# Side-chain changes in a nanobody designed against a DUF4290 protein

A surface that sets small nonpolar side chains and exposed backbone beside charged groups poses a chemical problem: a binder must cover the former without burying the latter unpaired. The target, a DUF4290 domain-containing protein from the Bacteroidota/Chlorobiota group, offered such a site, formed from helices and their adjoining loops. All structures and binding effects described here were computed, and none was measured.

Target sequence: MSYDRDILDRKVGRNAQLFAQAIARLDTARARFPYLRILVCLIEKAHPEWTRPEPRPRRVARLAEKMSGGALCPEEVAAVAQARDDERSPRSNGQKVKR

Starting nanobody (VHH) sequence: QVQLQESGGGLVQPGGSLRLSCAASGSILSNDVVGWYRQAPGKQREPVAISLDEDSTYYAEPVKGRFTISRDNAQNKVYLQMNSLKPEDTAVYYCWLREYSTKRRSWGQGTQVTVSS

Predicted starting complex, target first:
């Protein structure tokens, strides 16, 4: 394998990039979900300068798509990132909202 | 590349309903991602309802509980049932498909939905 698959984001690193590619090989959204939560967390921790909430889920999703060579669906990643943001809100623990 | 054609748009009063349909020129496989985006005047195109596979869906917060996406893979069609429509739902609605195997994205031409009293 050549080095044409170099690190796309040095703050996140090569291991996270390989992880994104491995997640993308899982066939269903249910299978990907727990691993996408981890990937999103890694990306967010590597980029604390990305102020939440806007446009952080979209920025995370775009990076995850690029890191996976286009294999991850950015809409899926953004939905996972948004769900994590909602969980971190004090109101989300006791609120049954449509989402 | 798969071609998509939307239908079912139109003018409706607030609180009304519309059903959008999307016909695909090729097979929709169980792991293909299909869905609907919309673009309101002066705004960027945004996802509305996404079927990630036959078992998993995502809805944008403003439409949760009001809109329902469904897919008919046997007939290569995708639907968006839109209930309790509001003026802020006014937009051009686009059908969209991402092939699992190739990762190629296909877009329809869009159908206008206008919610006005």
């Amino acid at each position: 394998m050549s080095y044409d698959r170099d690190i796309l984001d040095r703050k996140v690193g090569r291991n996270a990039q390989l992880f994104a590619q491995a997640i993308a090989r899982l066939d269903t959204a249910r299978a990907r979900f727990p691993y996408l939560r981890i990937l999103v967390c890694l990306i967010e921790k590597a980029h604390p300068e990305w102020t939440r909430p806007e446009p952080r889920p979209r920025r995370v999703a775009r990076l995850a798509e690029k890191m996976s060579g286009g294999a991850l669906c950015p809409e899926e990643v953004a939905a996972v990132a948004q769900a994590r943001d909602d969980e971190r809100s004090p109101r989300s623990n006791g609120q049954k909202v449509k989402r | 590349q798969v071609q998509l054609q939307e239908s079912g748009g139109g003018l409706v009063q607030p609180g009304g309903s519309l059903r959008l349909s999307c016909a695909a020129s090729g097979s929709i496989l169980s792991n293909d991602v299909v869905g609907w985006y919309r673009q309101a005047p002066g705004k960027q195109r945004e996802p509305v309802a996404i079927s990630l596979d036959e078992d998993s869906t995502y809805y944008a917060e403003p439409v949760k509980g009001r809109f329902t996406i469904s897919r008919d893979n046997a007939q290569n069609k995708v639907y968006l049932q839109m209930n309790s429509l509001k003026p802020e739902d006014t937009a051009v609605y686009y059908c969209w498909l991402r092939e699992y195997s190739t990762k190629r994205r296909s877009w329809g031409q869009g159908t206008q939905v206008t919610v006005s009293s």

Numbering is sequential along each chain, rather than by an antibody scheme. All mutations were in the binder, and target residues are identified as such. Each step was built on, and compared with, the best design so far, called the incumbent. Mutations came in pairs, so their separate effects usually remained uncertain.

## 1. Positions 98 and 100

Tryptophan in place of Arg98 and histidine in place of Tyr100, both in CDR3, were predicted to improve binding, and both were carried forward. Arg98 had hydrogen-bonded to the backbone of target Gly70 and Ala71 and touched Cys73. Tryptophan lay across target Ala71, Leu72 and Cys73, a largely nonpolar stretch that plausibly suited its broad ring. His100 lost the tyrosine's hydrogen bond to target Asp27 and only grazed that region.

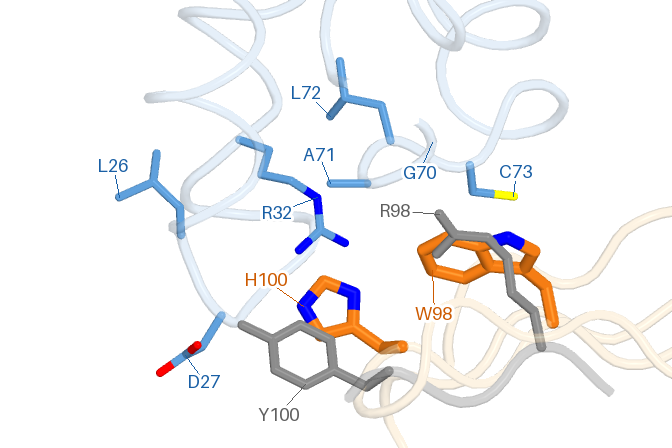
Tryptophan in place of Arg98 and histidine in place of Tyr100 near target Asp27 and Gly70–Cys73, with old side chains gray, new ones orange and target residues blue. Each close-up shows one of several predicted models, with close polar atoms joined by dashes; the text goes by what most predictions agree on, which may be fewer bonds.

## 2. Positions 52 and 58

With aspartate in place of Leu52 and valine in place of Tyr58, both in CDR2, the modelled interface deteriorated sharply. The variant could not be placed reliably. Leu52 had rested against target Glu76, where a new carboxylate would probably be repelled, and Tyr58 had covered target Ala79.

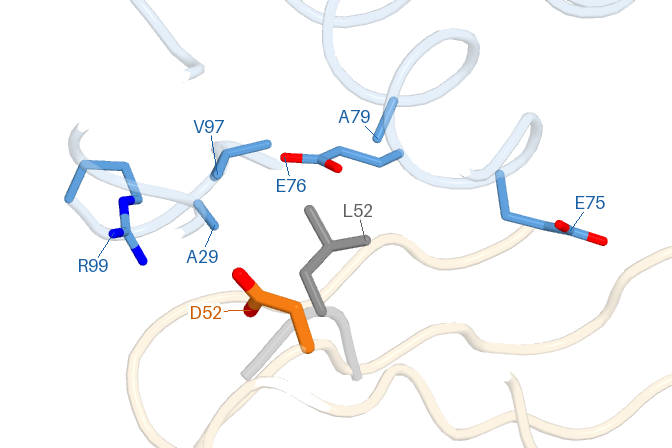
Aspartate in place of Leu52, overlaid on the incumbent's pose near target Ala29, Glu75 and Glu76.

## 3. Positions 55 and 103

Glycine in place of Asp55 (CDR2) and leucine in place of Lys103 (CDR3) were predicted to be harmless, but offered no gain and were not kept. Although the pose shifted, position 55 still made no steady contact. Leucine touched target Ala71 as lysine had, suggesting that this contact needed no charge.

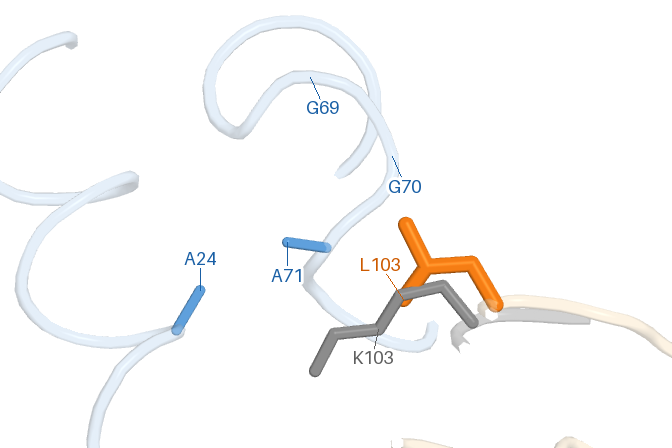
Leucine in place of Lys103 near target Ala24, Gly70 and Ala71.

## 4. Positions 33 and 98

The calculation strongly disfavored serine in place of Val33 (CDR1) with tyrosine in place of Trp98. No dependable binding geometry emerged. Both original residues had lain against target Cys73, so smaller, more polar replacements may have left it poorly covered.

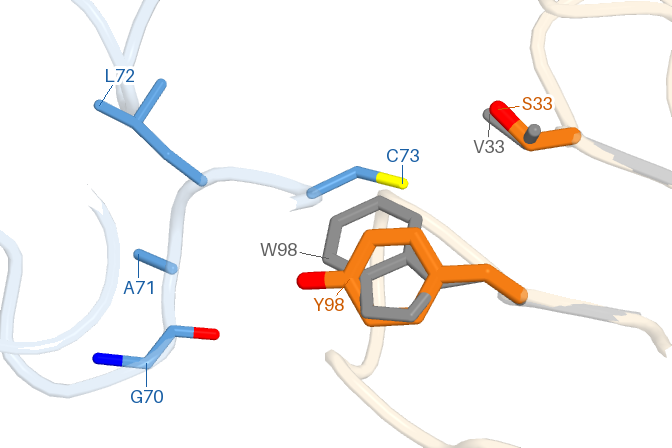
Serine in place of Val33 and tyrosine in place of Trp98, overlaid on the incumbent's pose beside target Gly70–Cys73.

## 5. Positions 55 and 98

Glutamate in place of Asp55 and leucine in place of Trp98 were predicted to impair binding severely. Glu55 gained a salt bridge to target Arg30, but leucine retained only Cys73 of the target stretch that tryptophan had covered. The pose shifted, Val33 left target Cys73 and Ile50 left target Glu75. The new ion pair apparently could not offset these losses.

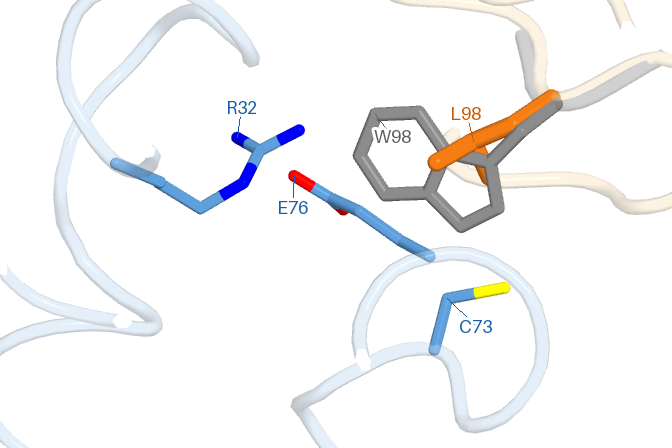
Leucine in place of Trp98 near target Arg32, Cys73 and Glu76, with the old binder overlaid on the new pose.

## 6. Positions 31 and 98

Histidine in place of Asn31 (CDR1) and methionine in place of Trp98 were strongly disfavored by the calculation, which left the binder's position uncertain. Asn31 had hydrogen-bonded to the backbone of target Asp27. Histidine may have disturbed that bond, and flexible methionine was probably a poor substitute for a flat ring over target Ala71–Cys73.

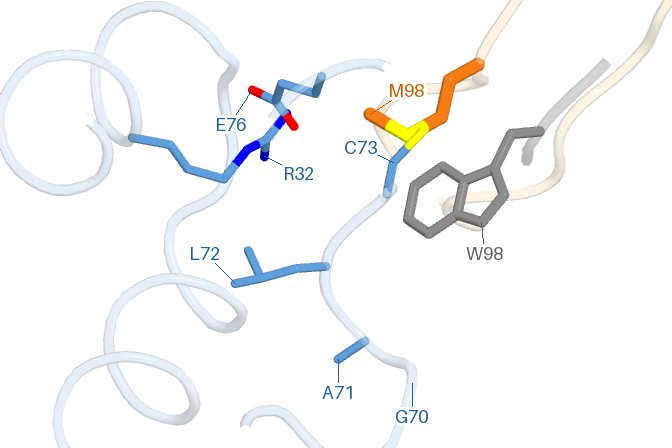
Methionine in place of Trp98 near target Gly70–Cys73.

## 7. Positions 57 and 100

Leucine in place of Thr57 (CDR2) and aspartate in place of His100 were predicted to be harmful. Position 57 made no steady contact in either form. Asp100 exchanged histidine's faint contacts for a salt bridge to target Arg32, so the contacts did not readily explain the decline. The carboxylate's proximity to target Asp27 was one possible cost.

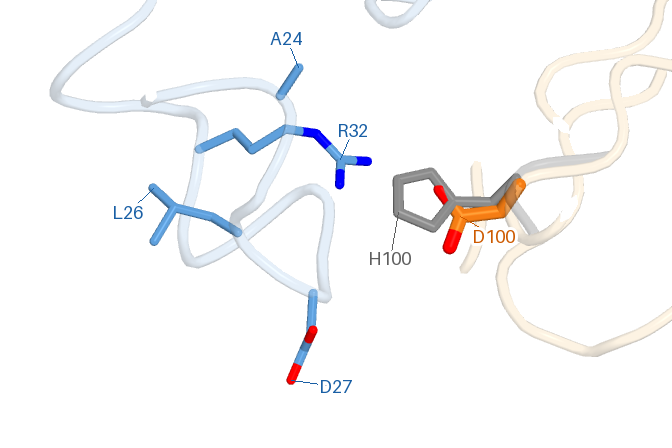
Aspartate in place of His100 among target Ala24, Leu26, Asp27 and Arg32.

## 8. Positions 57 and 100

With serine in place of Thr57 and tyrosine in place of His100, the modelled interface improved, and this variant became the incumbent. Ser57 made no steady contact. In a shifted pose, the restored tyrosine lay against target Arg32, Leu72, Cys73 and Glu76, hydrogen-bonding to Glu76 and the Cys73 backbone. Its longer reach and hydroxyl group probably suited this mixed surface better than histidine did. Binder Asn31 also gained a hydrogen bond to target Arg32, and binder Trp96 reached target Cys73.

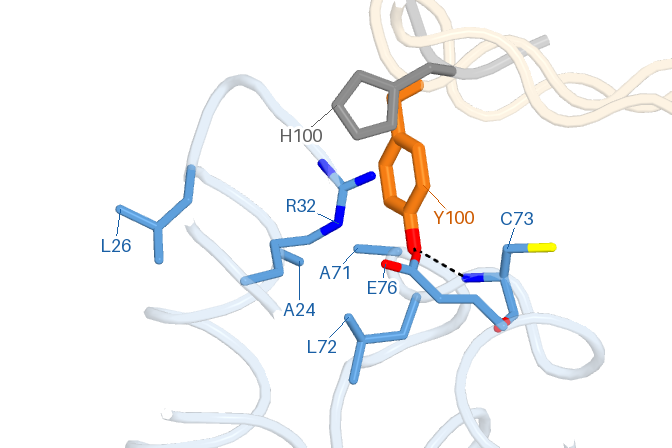
Tyrosine in place of His100 near target Arg32, Leu72, Cys73 and Glu76.

## 9. Positions 33 and 105

Phenylalanine in place of both Val33 and Arg105 (CDR3) was predicted to impair binding greatly. The binder adopted a different pose, with Phe33 against target Asn15 and Phe19, and Phe105 against a nonpolar patch including target Phe19, Ile23 and Leu26. Valine's contact with target Cys73 and arginine's salt bridge to target Glu75 were gone, suggesting that one or both had helped fix the original orientation.

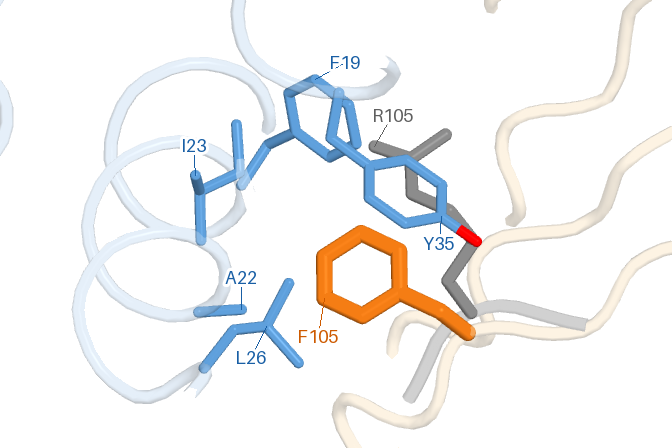
Phenylalanine in place of Arg105 near target Phe19, Ile23 and Leu26, with the old binder overlaid on the new pose.

## 10. Positions 96 and 105

Histidine in place of Trp96 (CDR3) and tyrosine in place of Arg105 caused the modelled interface to deteriorate markedly. The smaller histidine still touched target Glu75 but no longer reached Cys73. Tyr105 lay against target Glu75 and hydrogen-bonded to it, but a neutral hydroxyl probably compensated that charge less well than arginine had.

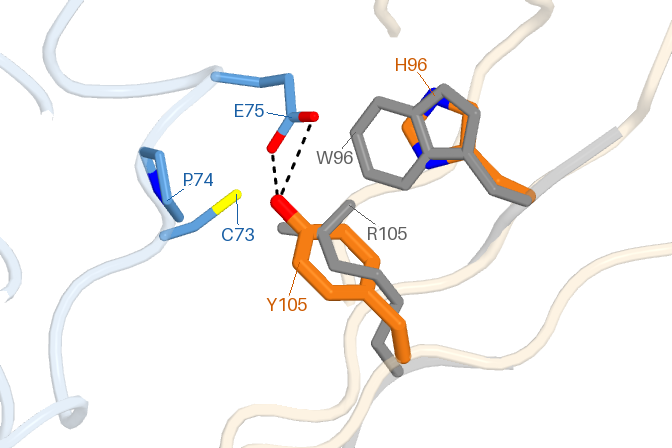
Histidine in place of Trp96 and tyrosine in place of Arg105 beside target Cys73–Glu75.

## 11. Positions 33 and 103

Threonine in place of Val33 and glycine in place of Lys103 were predicted to be very harmful. Threonine still met target Cys73, but brought a hydroxyl to a nonpolar contact. Glycine only brushed target Gly70, giving up lysine's contact with target Ala71 and its hydrogen bond to the target's Ala24 backbone. In the shifted pose, Tyr100 left target Arg32 and Leu72 for the backbone of Ala24 and Arg25. Either mutation could have been responsible.

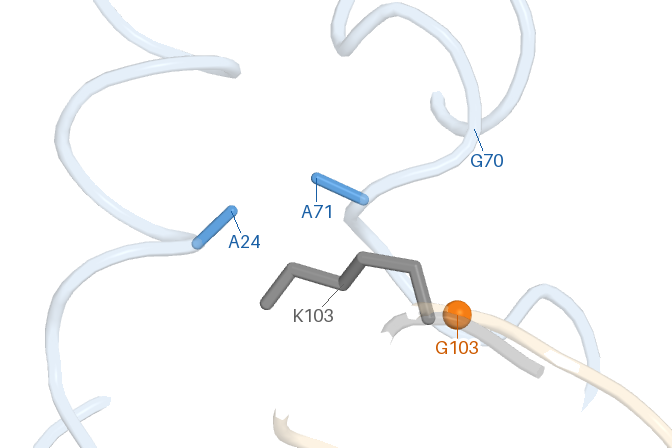
Glycine in place of Lys103 near target Ala24, Gly70 and Ala71.

## 12. Positions 33 and 98

Leucine in place of Val33 and tyrosine in place of Trp98 were heavily disfavored by the calculation. Leu33 reached target Glu76 as well as Cys73, while Tyr98 lost tryptophan's contacts with target Ala71 and Leu72. Binder Glu54 and Asp55 formed salt bridges to target Arg30, but Tyr37 and Ile50 lost contact with target Glu75. As in step 5, pairing with that arginine apparently did not repay disruption around the glutamate.

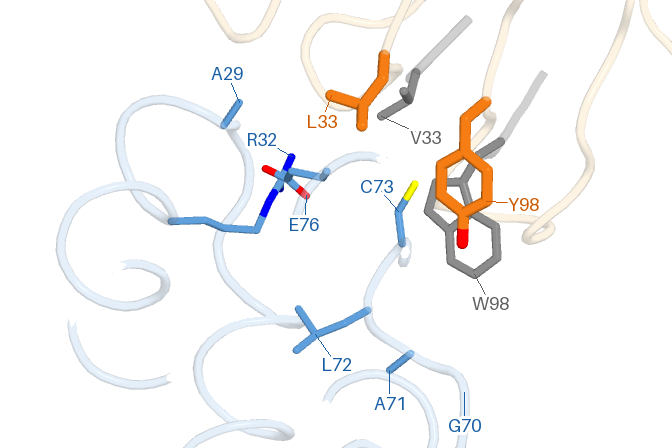
Leucine in place of Val33 and tyrosine in place of Trp98 near target Gly70–Cys73 and Glu76.

## 13. Positions 50 and 58

Leucine in place of Ile50 and phenylalanine in place of Tyr58, both in CDR2, left predicted binding essentially unchanged, and the incumbent stayed. Leu50 still rested against target Glu75 and Phe58 against target Ala79, while Leu52 gained contact with target Ala29. The tyrosine hydroxyl therefore seemed dispensable.

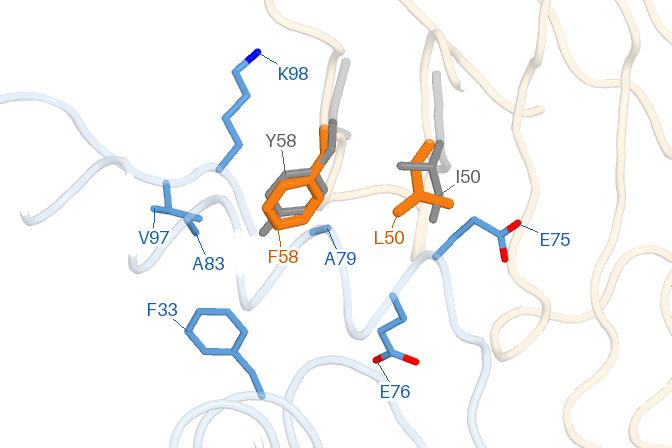
Leucine in place of Ile50 and phenylalanine in place of Tyr58 near target Glu75, Glu76 and Ala79.

## 14. Positions 98 and 100

With methionine in place of Trp98 and valine in place of Tyr100, the modelled interface deteriorated severely. The calculation settled on no trustworthy arrangement. Both rings that had covered target Leu72 and Cys73 were removed, and valine could not reproduce tyrosine's side-chain hydrogen bonding.

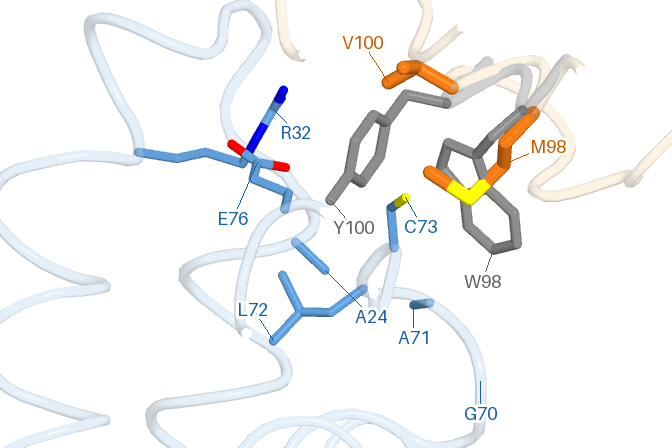
Methionine in place of Trp98 and valine in place of Tyr100, overlaid on the incumbent's pose near target Arg32, Gly70–Cys73 and Glu76.

## 15. Positions 58 and 98

Arginine in place of Tyr58 and tyrosine in place of Trp98 were predicted to be neutral and were not retained. Arg58 preserved the contact with target Ala79. Tyr98 touched target Cys73 and hydrogen-bonded to the backbone of Gly70 and Ala71, perhaps compensating for its smaller ring. Tyrosine could thus be tolerated here, which suggested that the mutations at position 33 had contributed to the losses in steps 4 and 12.

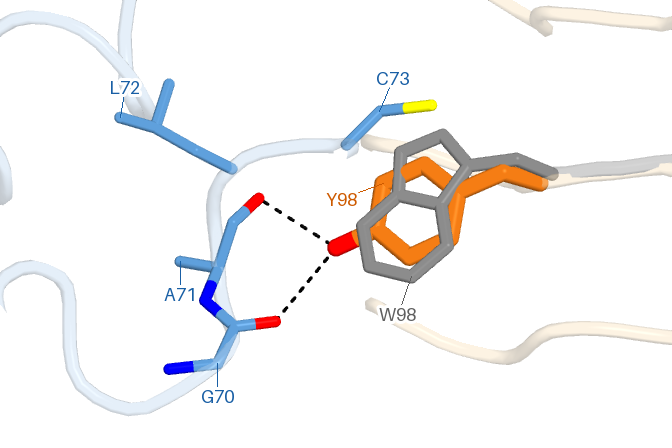
Tyrosine in place of Trp98 beside target Gly70–Cys73.

## 16. Positions 33 and 101

Isoleucine in place of Val33 and phenylalanine in place of Ser101 (CDR3) were favored by the calculation and entered the incumbent. Ile33 kept target Cys73 and extended to Glu76, whereas position 101 made no steady contact before or after. Leucine had reached the same residues in step 12, so isoleucine's valine-like β-branching may have mattered, although an indirect effect of Phe101 remained possible. Leu52 gained target Ala29, and Tyr100 moved from target Arg32 and Leu72 to the backbone of Ala24 and Arg25. That move had also occurred in step 11, so it was unlikely to explain the gain alone.

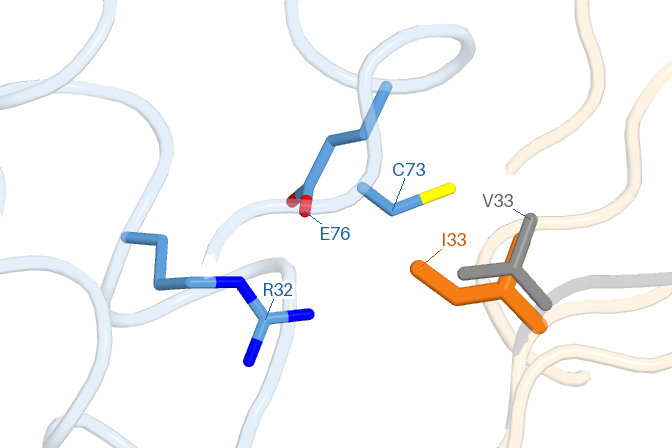
Isoleucine in place of Val33 near target Arg32, Cys73 and Glu76.

## 17. Positions 58 and 105

Isoleucine in place of Tyr58 and lysine in place of Arg105 were predicted to impair binding. Ile58 still touched target Ala79 and Lys105 still paired with target Glu75, but framework Lys64 lost its salt bridge to target Asp86. That loss may have contributed, as may the exchange of arginine's broad guanidinium group for a single amine.

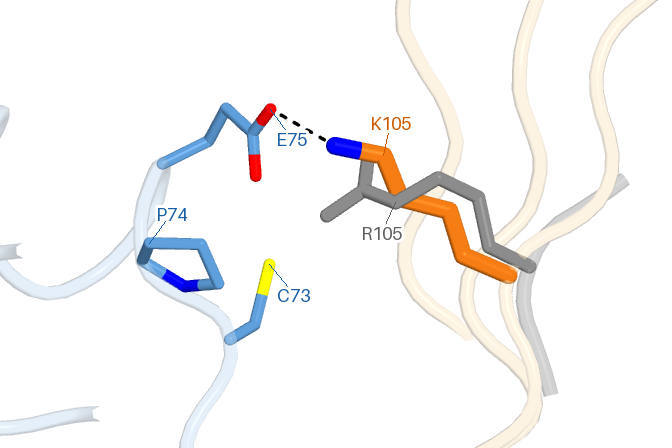
Lysine in place of Arg105 beside target Cys73–Glu75.

## 18. Positions 53 and 103

The calculation strongly disfavored isoleucine in place of Asp53 (CDR2) with methionine in place of Lys103. Ile53 settled against target Ala29, which aspartate had only skimmed, but the pose shifted and Leu52 lost that contact. Met103 still touched target Ala71 but lacked lysine's hydrogen bond to its backbone, and Tyr100 lost its bonds to target Ala24 and Arg25. Because leucine had been tolerated at position 103 in an earlier background, the missing amine may not have been the whole cause.

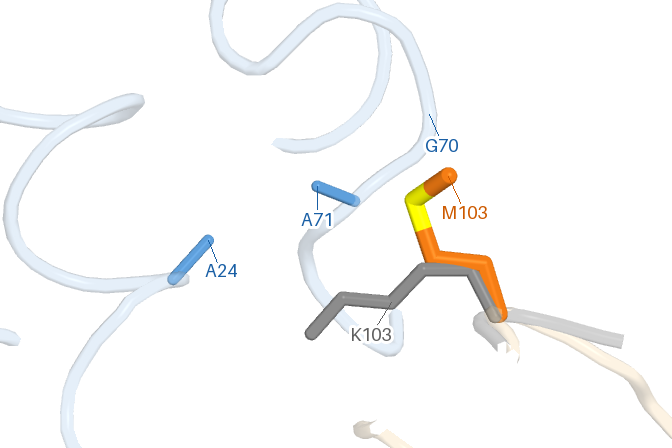
Methionine in place of Lys103 near target Ala24, Gly70 and Ala71.

## 19. Positions 98 and 105

Isoleucine in place of Trp98 and asparagine in place of Arg105 were predicted to be highly harmful. The complex could not be modelled with confidence. The pair removed both the ring over target Leu72 and Cys73 and the positive charge facing target Glu75, and the shorter replacements probably could serve neither role.

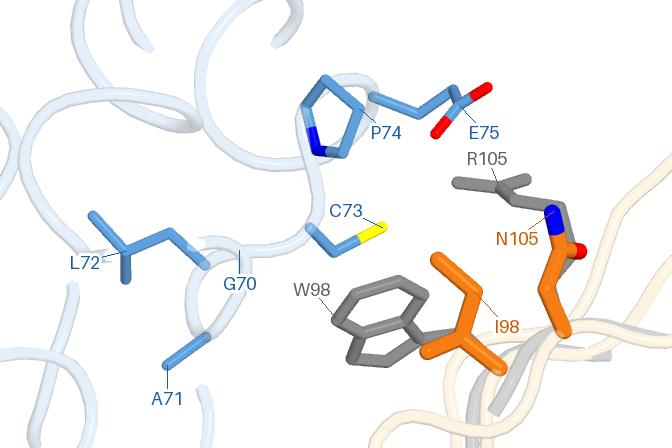
Isoleucine in place of Trp98 and asparagine in place of Arg105, overlaid on the incumbent's pose along target Gly70–Glu75.

## What the predictions favored at this site

The best design overall came from step 16 and differed from the start by Ile33, Ser57, Trp98 and Phe101. Its interface was modelled with confidence, and it was predicted to bind far better than the starting nanobody.

Final sequence: QVQLQESGGGLVQPGGSLRLSCAASGSILSNDIVGWYRQAPGKQREPVAISLDEDSSYYAEPVKGRFTISRDNAQNKVYLQMNSLKPEDTAVYYCWLWEYFTKRRSWGQGTQVTVSS

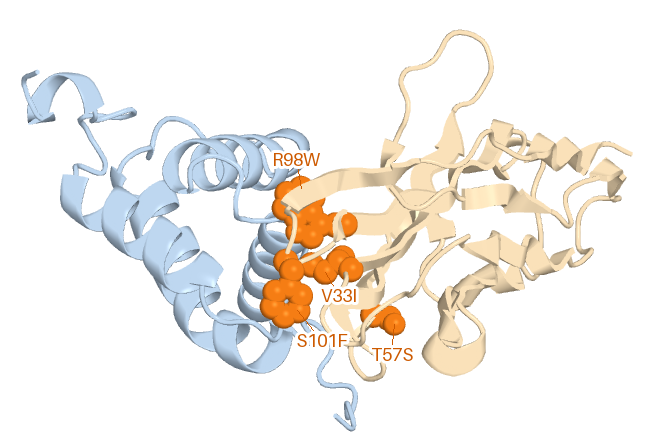
The final complex, with the target pale blue, the binder pale orange and side chains that differ from the start shown as orange spheres.

The predictions favored nonpolar cover around target Cys73: tryptophan at binder position 96, an aromatic residue at 98 (tryptophan, with tyrosine tolerated in one pairing), and isoleucine or valine at 33. At target Glu75 they favored arginine at 105, supported by a hydrogen bond from framework Tyr37 and by isoleucine or leucine at 50.

Around this center, the preferred design placed Tyr100 against target Leu26 and Asp27, hydrogen-bonded to the backbone of Ala24–Leu26. Leu52 covered target Ala29 and Glu76, Lys103 met target Ala71, and Lys64 paired with target Asp86. Position 58, over target Ala79, accepted tyrosine, phenylalanine or arginine.

With the caveat that every mutation had a partner, the predictions argued against nonaromatic hydrophobic residues at 98, serine, threonine, leucine or phenylalanine at 33, acids at 52 or 100, and any tested replacement of Arg105. They also disfavored trading contacts at target Cys73 and Glu75 for peripheral salt bridges.